# Fitting an antibody to a helix and a strand

How does an antibody cover an oily surface while satisfying the polar groups beside it? This site combines hydrophobic helical side chains, a strand offering backbone hydrogen bonds, and several charges. It belongs to an IraD/Gp25-like domain-containing protein from Moorena.

Target sequence: MQLVFSPNSEELSTAVQFLVQGSLQQWLGELIQVERVEVKSEDTKLRVTVQYVIRRNQQRQVTEFERGL

Starting antibody Fv: VH: EVQLQQSGPELVKPGASVKISCKASGYTFTKYNMNWVKQSPEKSLEWIGEMFIGIELSTYNQNFKAKATLTVDQSSSTAYMQLKSLTSEDSAVYYCARKLPGDSGDVDLFLDVWGTGTTVTVSS VL: DIQMTQSPASLSASVGATVTITCRTSENVYDALAWYQQRQGKSPQLLVYAASKLADGVPSRFSGSGSGTQYSLKINSLQSEDVARYYCQHGDVSKITFGGGTQLEIK

Modelled complex:
Amino acid sequence: MQLVFSPNSEELSTAVQFLVQGSLQQWLGELIQVERVEVKSEDTKLRVTVQYVIRRNQQRQVTEFERGL
Amino acid sequence: EVQLQQSGPELVKPGASVKISCKASGYTFTKYNMNWVKQSPEKSLEWIGEMFIGIELSTYNQNFKAKATLTVDQSSSTAYMQLKSLTSEDSAVYYCARKLPGDSGDVDLFLDVWGTGTTVTVSS
Amino acid sequence: DIQMTQSPASLSASVGATVTITCRTSENVYDALAWYQQRQGKSPQLLVYAASKLADGVPSRFSGSGSGTQYSLKINSLQSEDVARYYCQHGDVSKITFGGGTQLEIK
């Protein structure tokens, strides 16, 4: 999957947030409950911060991912 | 047959960078996540990070965040790890390993297929 | 972070013996624990997952057990081909931790 950023990166960041949340829930929904996804653009990378609850122990976690552009 | 074939051994000088490849075959590459593990000369295993190949997201062990960068080329079914600013403490065998998400109902985050290993030796 | 304490660090046993390797975790891991075998010069291979489930192709003389913070790998009827280093592993969505390893030898 490749994403191409246009001059209006705020609209693209919102679309990426929705895609990432849907993908994580599809891939990991039996392991976690996703609560929040935040995407920030940094130079040549996206920072993706995900807040979720681990189903087996009910602990809330925040994990940072990155994606190259 | 599922296989993860890694690039050959590297002998490098301190301060250099190295890029290790891990070519997957025998399965749908984008369906599984790829992990990287360091095995020291003392045989300890350390997790470096994980690449969610289908969405190209990576996450890192905090200890390796300044050392390693994970990338992927989906068209060639190849995962990569770059190690930078090498020191003698980076001399190790590095493995890629496939992890299946727990979509079968069990909460098991295990590495079911391991790569062939890449020995990196940083000369002093 | 979860601390993983594997014991013993090494052990030596005769062919035909039964051996047990233990892995203690600093907190409940809810059976999210695996065991790997690494023969010399080879890559690790998955033996046991979910604390007690055998991976495909693993001989039935291997078994995993335990719960909570204490887990064990048992090898019945030890064979010479079982000379290897064994690791326990705990994993969660975003992190993986290994035990220190146990070197098994035949005496």

Residues are numbered sequentially along each chain, not by an antibody scheme. All structures and binding changes here come from computation, not laboratory measurement. Each design is compared with the baseline, the best design so far.

## 1. Heavy-chain Tyr32 to Phe and Phe52 to Leu; light-chain Tyr30 to Arg and Asp92 to Glu

Heavy-chain Phe52 packs against target Leu28 and Phe65, and light-chain Tyr30 against target Asn57; the other two make glancing contacts. Computationally, this design binds less well than the baseline. Leu52 keeps only Phe65, and Arg30 merely grazes Asn57. Reduced packing may be responsible, but no mutation is isolated.

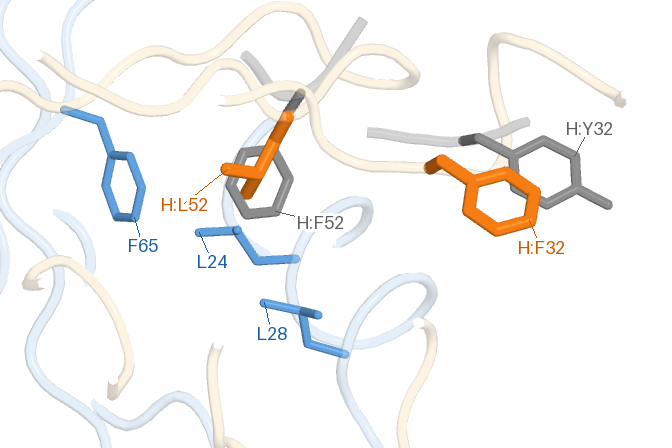
Heavy-chain Phe52 to Leu and Tyr32 to Phe with target Leu24, Leu28 and Phe65 (old side chains gray, new orange, target blue). Throughout, dashed lines are the polar contacts of just the one model drawn; the text follows the consensus of the predictions, so the two can differ.

## 2. Heavy-chain Leu57 to Ile

Leu57, in CDR-H2, rests on target Phe65. The mutant is predicted to stick better and becomes the baseline. Ile57 adds target Val20 and Arg67, and heavy-chain Ile55 gains Leu19 and Val20, although heavy-chain Phe52 loses Leu28. Branching nearer the backbone apparently fits better between helix and strand.

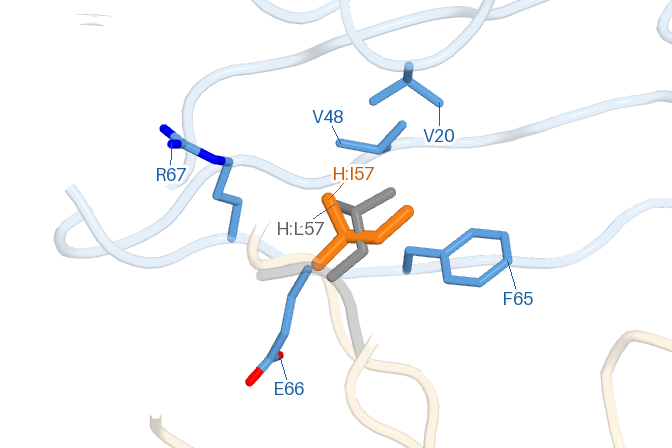
Heavy-chain Leu57 to Ile with target Val20, Val48, Phe65, Glu66 and Arg67.

## 3. Heavy-chain Ile57 to Thr

Ile57 touches target Val20, Phe65 and Arg67. This design is a far looser binder in the prediction. Thr57 retains only Phe65, and hydrogen bonds to target Glu66 and Tyr52 disappear elsewhere. Threonine branches like isoleucine but is probably too short and polar.

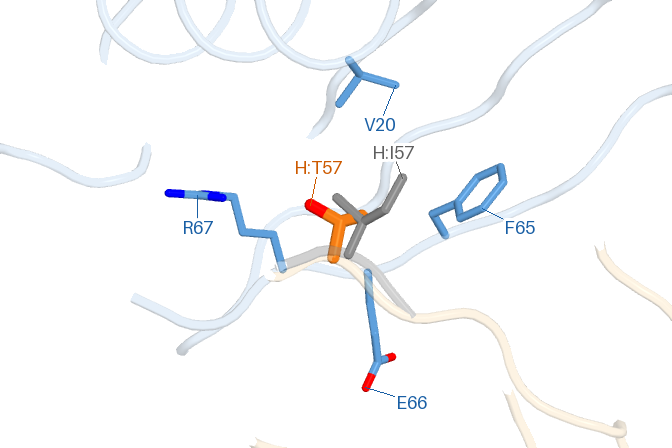
Heavy-chain Ile57 to Thr with target Val20, Phe65, Glu66 and Arg67.

## 4. Heavy-chain Ile57 to Thr, Ser58 to Tyr, Thr59 to Ser and Gly102 to Ala

Ile57 bridges helix and strand, Ser58 and Thr59 hydrogen-bond to the backbone of target Glu66 and Glu64, and Gly102 brushes target Trp27. The combination is a large predicted loss. Tyr58 keeps its bond and Ala102 packs on Trp27, but Ser59 drops the Glu64 bond. Thr57, already damaging alone, could be explanation enough.

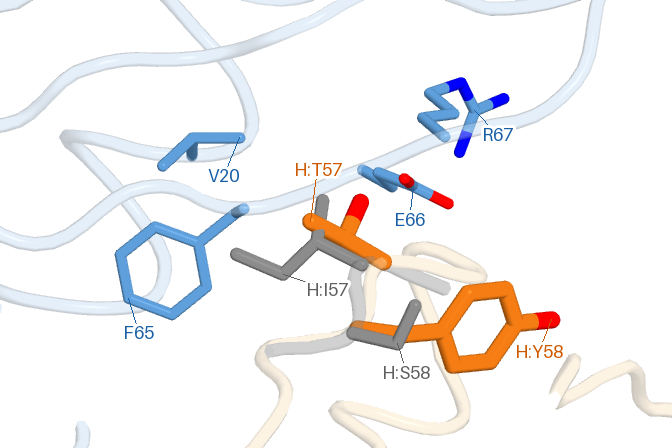
Heavy-chain Ile57 to Thr and Ser58 to Tyr with target Val20, Phe65, Glu66 and Arg67.

## 5. Heavy-chain Thr59 to Tyr

Thr59 bonds to the target Glu64 backbone and touches Phe65. Computed binding is much weaker than the baseline's. Tyr59 packs on Thr63 and Phe65 but loses the bond, while light-chain Ser94 loses its contacts with target Tyr52 and Thr63. The ring probably crowds its light-chain neighbor.

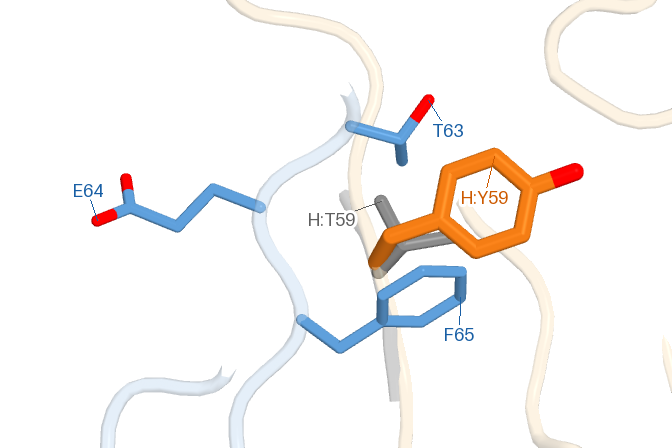
Heavy-chain Thr59 to Tyr with target Thr63, Glu64 and Phe65.

## 6. Heavy-chain Thr30 to Ile, Ile55 to Val, Ile57 to Tyr and Ser104 to Gln

Ile55 covers target Leu19, Val20 and Ser23, with Ile57 alongside. Ser104 skims target Glu30, and Thr30 has no consistent partner. The design is predicted to stick far worse. No reliable binding arrangement emerges, so contacts cannot explain the result, though altering both isoleucines is a plausible cause.

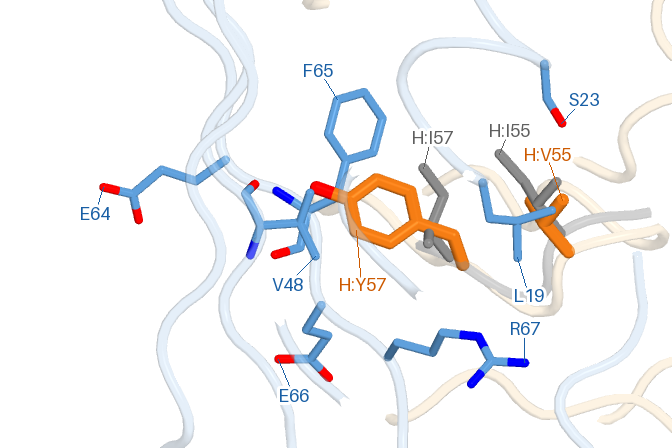
Heavy-chain Ile55 to Val and Ile57 to Tyr, overlaid on the baseline pose, with target Leu19, Ser23, Val48 and Glu64 through Arg67.

## 7. Light-chain Ser94 to Thr

Ser94, in CDR-L3, hydrogen-bonds to target Tyr52 and Thr63. The modelled binder is about as tight as the baseline, which stays. Thr94 preserves both bonds, suggesting that the hydroxyl does the work and the extra methyl is tolerated.

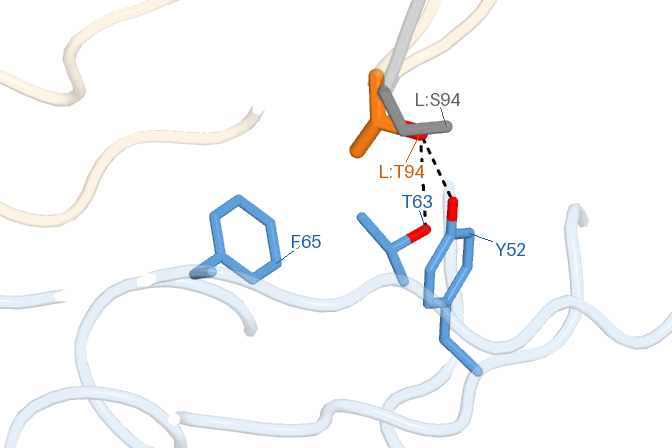
Light-chain Ser94 to Thr with target Tyr52, Thr63 and Phe65.

## 8. Light-chain Ala32 to Asp

Ala32, in CDR-L1, only just reaches target Arg56. The mutation is neutral for predicted binding and is not kept. Asp32 forms a salt bridge with Arg56, but stripping water from two charges may cost as much as pairing them returns.

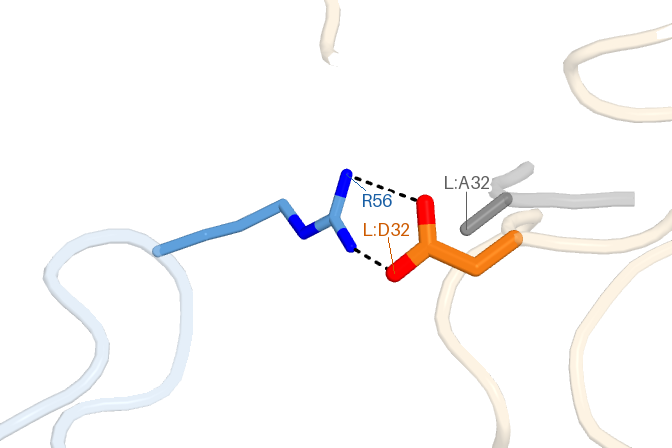
Light-chain Ala32 to Asp with target Arg56.

## 9. Heavy-chain Lys31 to Gly, Ile55 to Leu and Ile57 to Val; light-chain Tyr30 to Phe

Lys31 lies against target Trp27, both isoleucines against Val20, and Tyr30 against Arg56 and Asn57. Computationally, this design compares very unfavorably with the baseline. Neither Leu55 nor Val57 packs on Val20, Gly31 nearly releases Trp27, and Phe30 loses a backbone bond to Arg56. The mutations are confounded, but hydrophobicity without the matching shape seems insufficient.

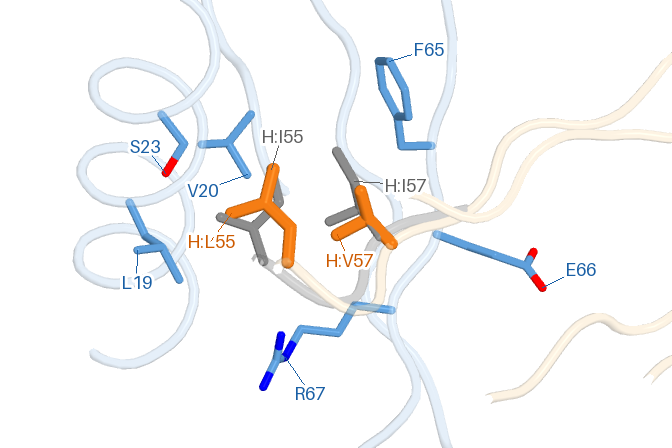
Heavy-chain Ile55 to Leu and Ile57 to Val with target Leu19, Val20, Ser23, Phe65, Glu66 and Arg67.

## 10. Heavy-chain Gly54 to Ala

Gly54 has no lasting target contact. The mutant is expected to stick about as well as the baseline and is set aside. Ala54 packs on target Trp27 while heavy-chain Lys31 lets go of it, perhaps an even trade.

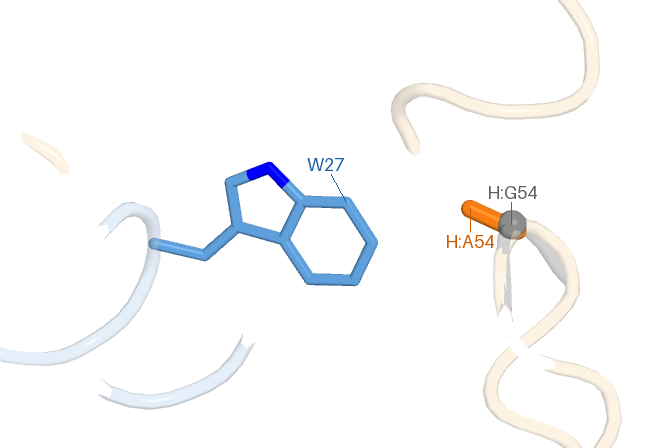
Heavy-chain Gly54 to Ala with target Trp27.

## 11. Heavy-chain Gly54 to Ala; light-chain Val29 to Ile, Ala32 to Asp and Ser94 to Thr

Gly54 has no steady partner, Val29 and Ala32 graze target Arg56, and Ser94 bonds to target Tyr52 and Thr63. The result is a tighter predicted binder, and all four mutations enter the baseline. Ala54 and heavy-chain Phe52 and Ile55 now pack on target Trp27. Asp32 pairs with Arg56, and Thr94 keeps only the Tyr52 hydrogen bond. Three of these mutations are neutral alone, so small benefits may add up, or Ile29, never tested separately, may contribute.

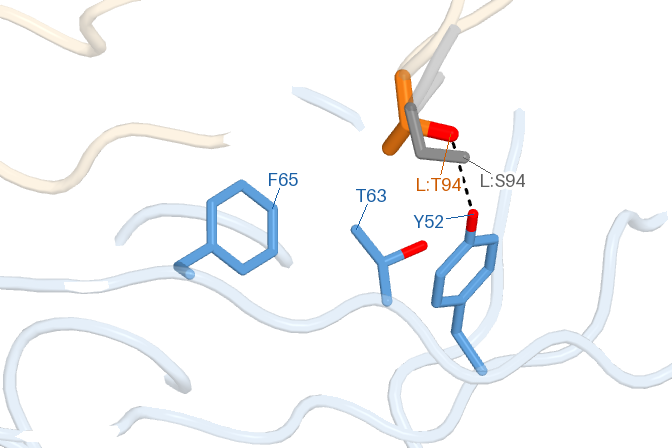
Light-chain Ser94 to Thr with target Tyr52, Thr63 and Phe65.

## 12. Light-chain Tyr30 to Pro

Tyr30 leans on target Arg56. The mutation is a predicted loss. Pro30 touches Arg56 too, so the contacts offer no explanation; proline may constrain the loop or cover less surface.

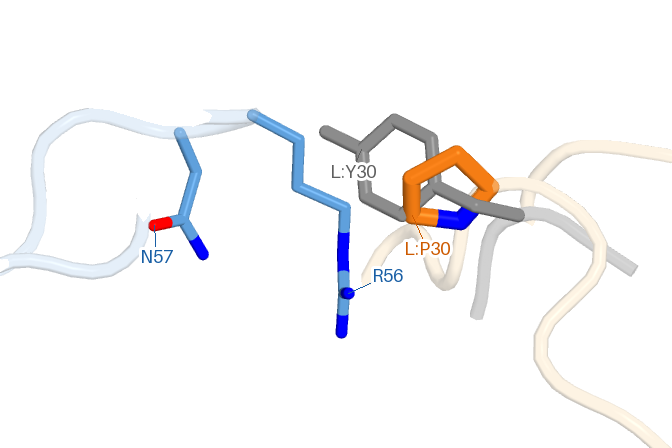
Light-chain Tyr30 to Pro with target Arg56 and Asn57.

## 13. Heavy-chain Ser58 to Ala

Ser58 pairs backbone to backbone with target Glu66. Computed binding is comparable, and the baseline stands. Ala58 keeps the pairing, which needs no side chain. Heavy-chain Tyr60 loses its bond to Glu66 at little apparent cost.

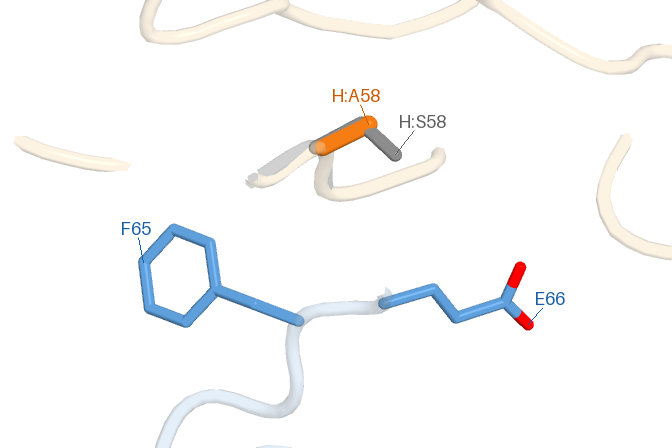
Heavy-chain Ser58 to Ala with target Phe65 and Glu66.

## 14. Heavy-chain Ile55 to Met, Ser58 to Gly, Gly102 to Tyr and Asp103 to Met

Ile55 packs along the target helix, and Gly102 skims Trp27 and Leu28. The backbones of Ile55, Ser58 and Asp103 bond to target Arg67, Glu66 and Trp27, respectively. This design is predicted to stick much worse. Tyr102 gains Glu30 and Leu31, but Met55 loses Leu19, Trp27 and the Arg67 bond, and Met103 trades its bond for packing. The losses may outweigh the additions, though blame cannot be assigned individually.

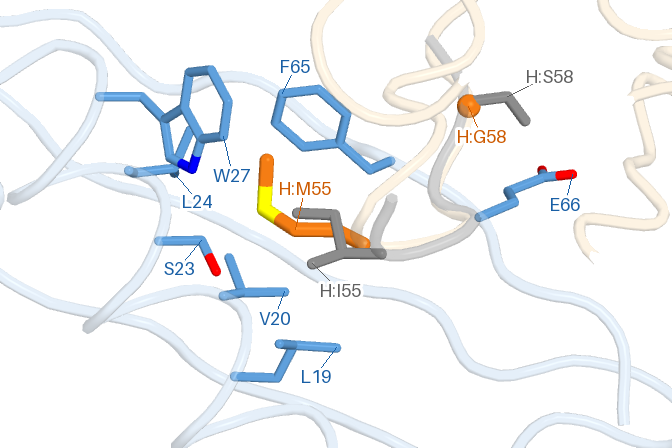
Heavy-chain Ile55 to Met and Ser58 to Gly with target Leu19, Val20, Ser23, Leu24, Trp27, Phe65 and Glu66.

## 15. Heavy-chain Phe52 to Tyr

Phe52 sits among target Leu24, Trp27 and Phe65. The modelled binder is about as tight as the baseline, so Phe52 stays. Tyr52 keeps the same partners, suggesting that the ring supplies the packing and the hydroxyl adds little.

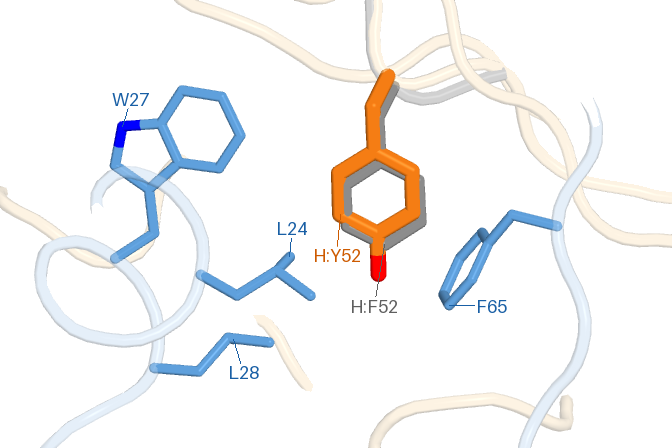
Heavy-chain Phe52 to Tyr with target Leu24, Trp27, Leu28 and Phe65.

## 16. Heavy-chain Ser58 to Tyr

Ser58 meets target Glu66 through its backbone. The mutation is neutral in the prediction and is not adopted. The pairing survives, although heavy-chain Tyr60 again loses its Glu66 bond. Tolerance of both alanine and tyrosine suggests that this side chain points away from the packed interface.

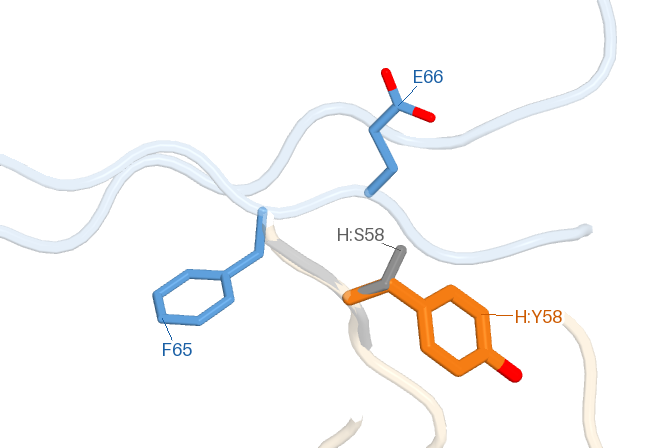
Heavy-chain Ser58 to Tyr with target Phe65 and Glu66.

## 17. Heavy-chain Pro101 to Asn

Pro101, in CDR-H3, scarcely contacts target Leu28. Computationally, the mutant binds better and becomes the baseline. Asn101 packs on target Trp27, heavy-chain Val107 gains target Leu28, and light-chain Thr94 packs on target Tyr52. Removing proline's constraint may let the loop settle against the helix.

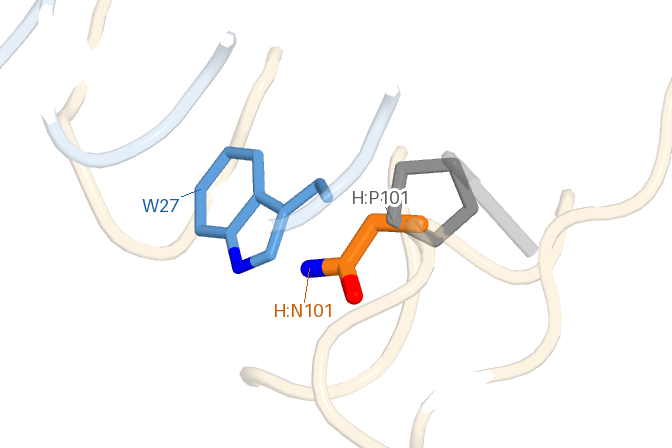
Heavy-chain Pro101 to Asn with target Trp27.

## 18. Heavy-chain Ile57 to Arg

Ile57 still joins target Val20, Phe65 and Arg67. The mutant is predicted to stick far worse. The antibody adopts a different pose, with Arg57 against target Phe18. A long, positive side chain probably cannot occupy an oily niche beside another arginine.

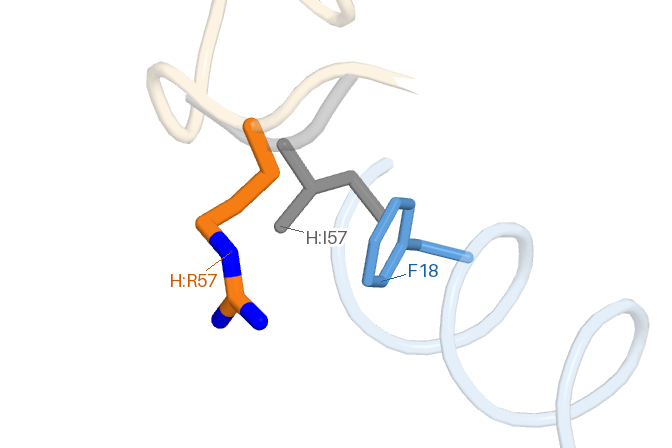
Heavy-chain Ile57 to Arg with target Phe18, the baseline antibody overlaid on the new pose.

## What this target wants

Design 17 is the best overall, with a confidently modelled interface and far better predicted binding than the start. It carries heavy-chain Ala54, Ile57 and Asn101, and light-chain Ile29, Asp32 and Thr94.

Final sequence: VH: EVQLQQSGPELVKPGASVKISCKASGYTFTKYNMNWVKQSPEKSLEWIGEMFIAIEISTYNQNFKAKATLTVDQSSSTAYMQLKSLTSEDSAVYYCARKLNGDSGDVDLFLDVWGTGTTVTVSS VL: DIQMTQSPASLSASVGATVTITCRTSENIYDDLAWYQQRQGKSPQLLVYAASKLADGVPSRFSGSGSGTQYSLKINSLQSEDVARYYCQHGDVTKITFGGGTQLEIK

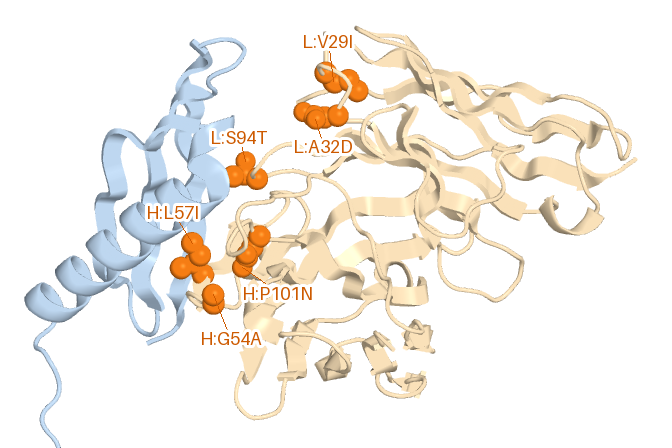
The final complex, target pale blue and antibody pale orange, with mutated side chains as orange spheres.

The predictions favor a closely fitted, hydrophobic CDR-H2. Heavy-chain position 57 prefers isoleucine against target Val20, Phe65 and Arg67. Position 52 accepts either phenylalanine or tyrosine. Ile55 is worth retaining, although its replacements appear only in combinations. Along the target strand, heavy-chain position 58 supplies a backbone bond and tolerates varied side chains, while Thr59 supplies a compact hydroxyl-bearing one.

The favored design also surrounds target Trp27 with heavy-chain Ala54 and Asn101, and covers target Leu28 and Leu31 with heavy-chain Val107 and light-chain Val93. A small hydroxyl side chain at light-chain 94 suits target Tyr52, and light-chain Tyr30 and Asp32 flank target Arg56, though that salt bridge alone brings no predicted gain.

The predictions disfavor shorter or charged side chains at heavy-chain 57, a bulky ring at heavy-chain 59, and proline at heavy-chain 101 or light-chain 30.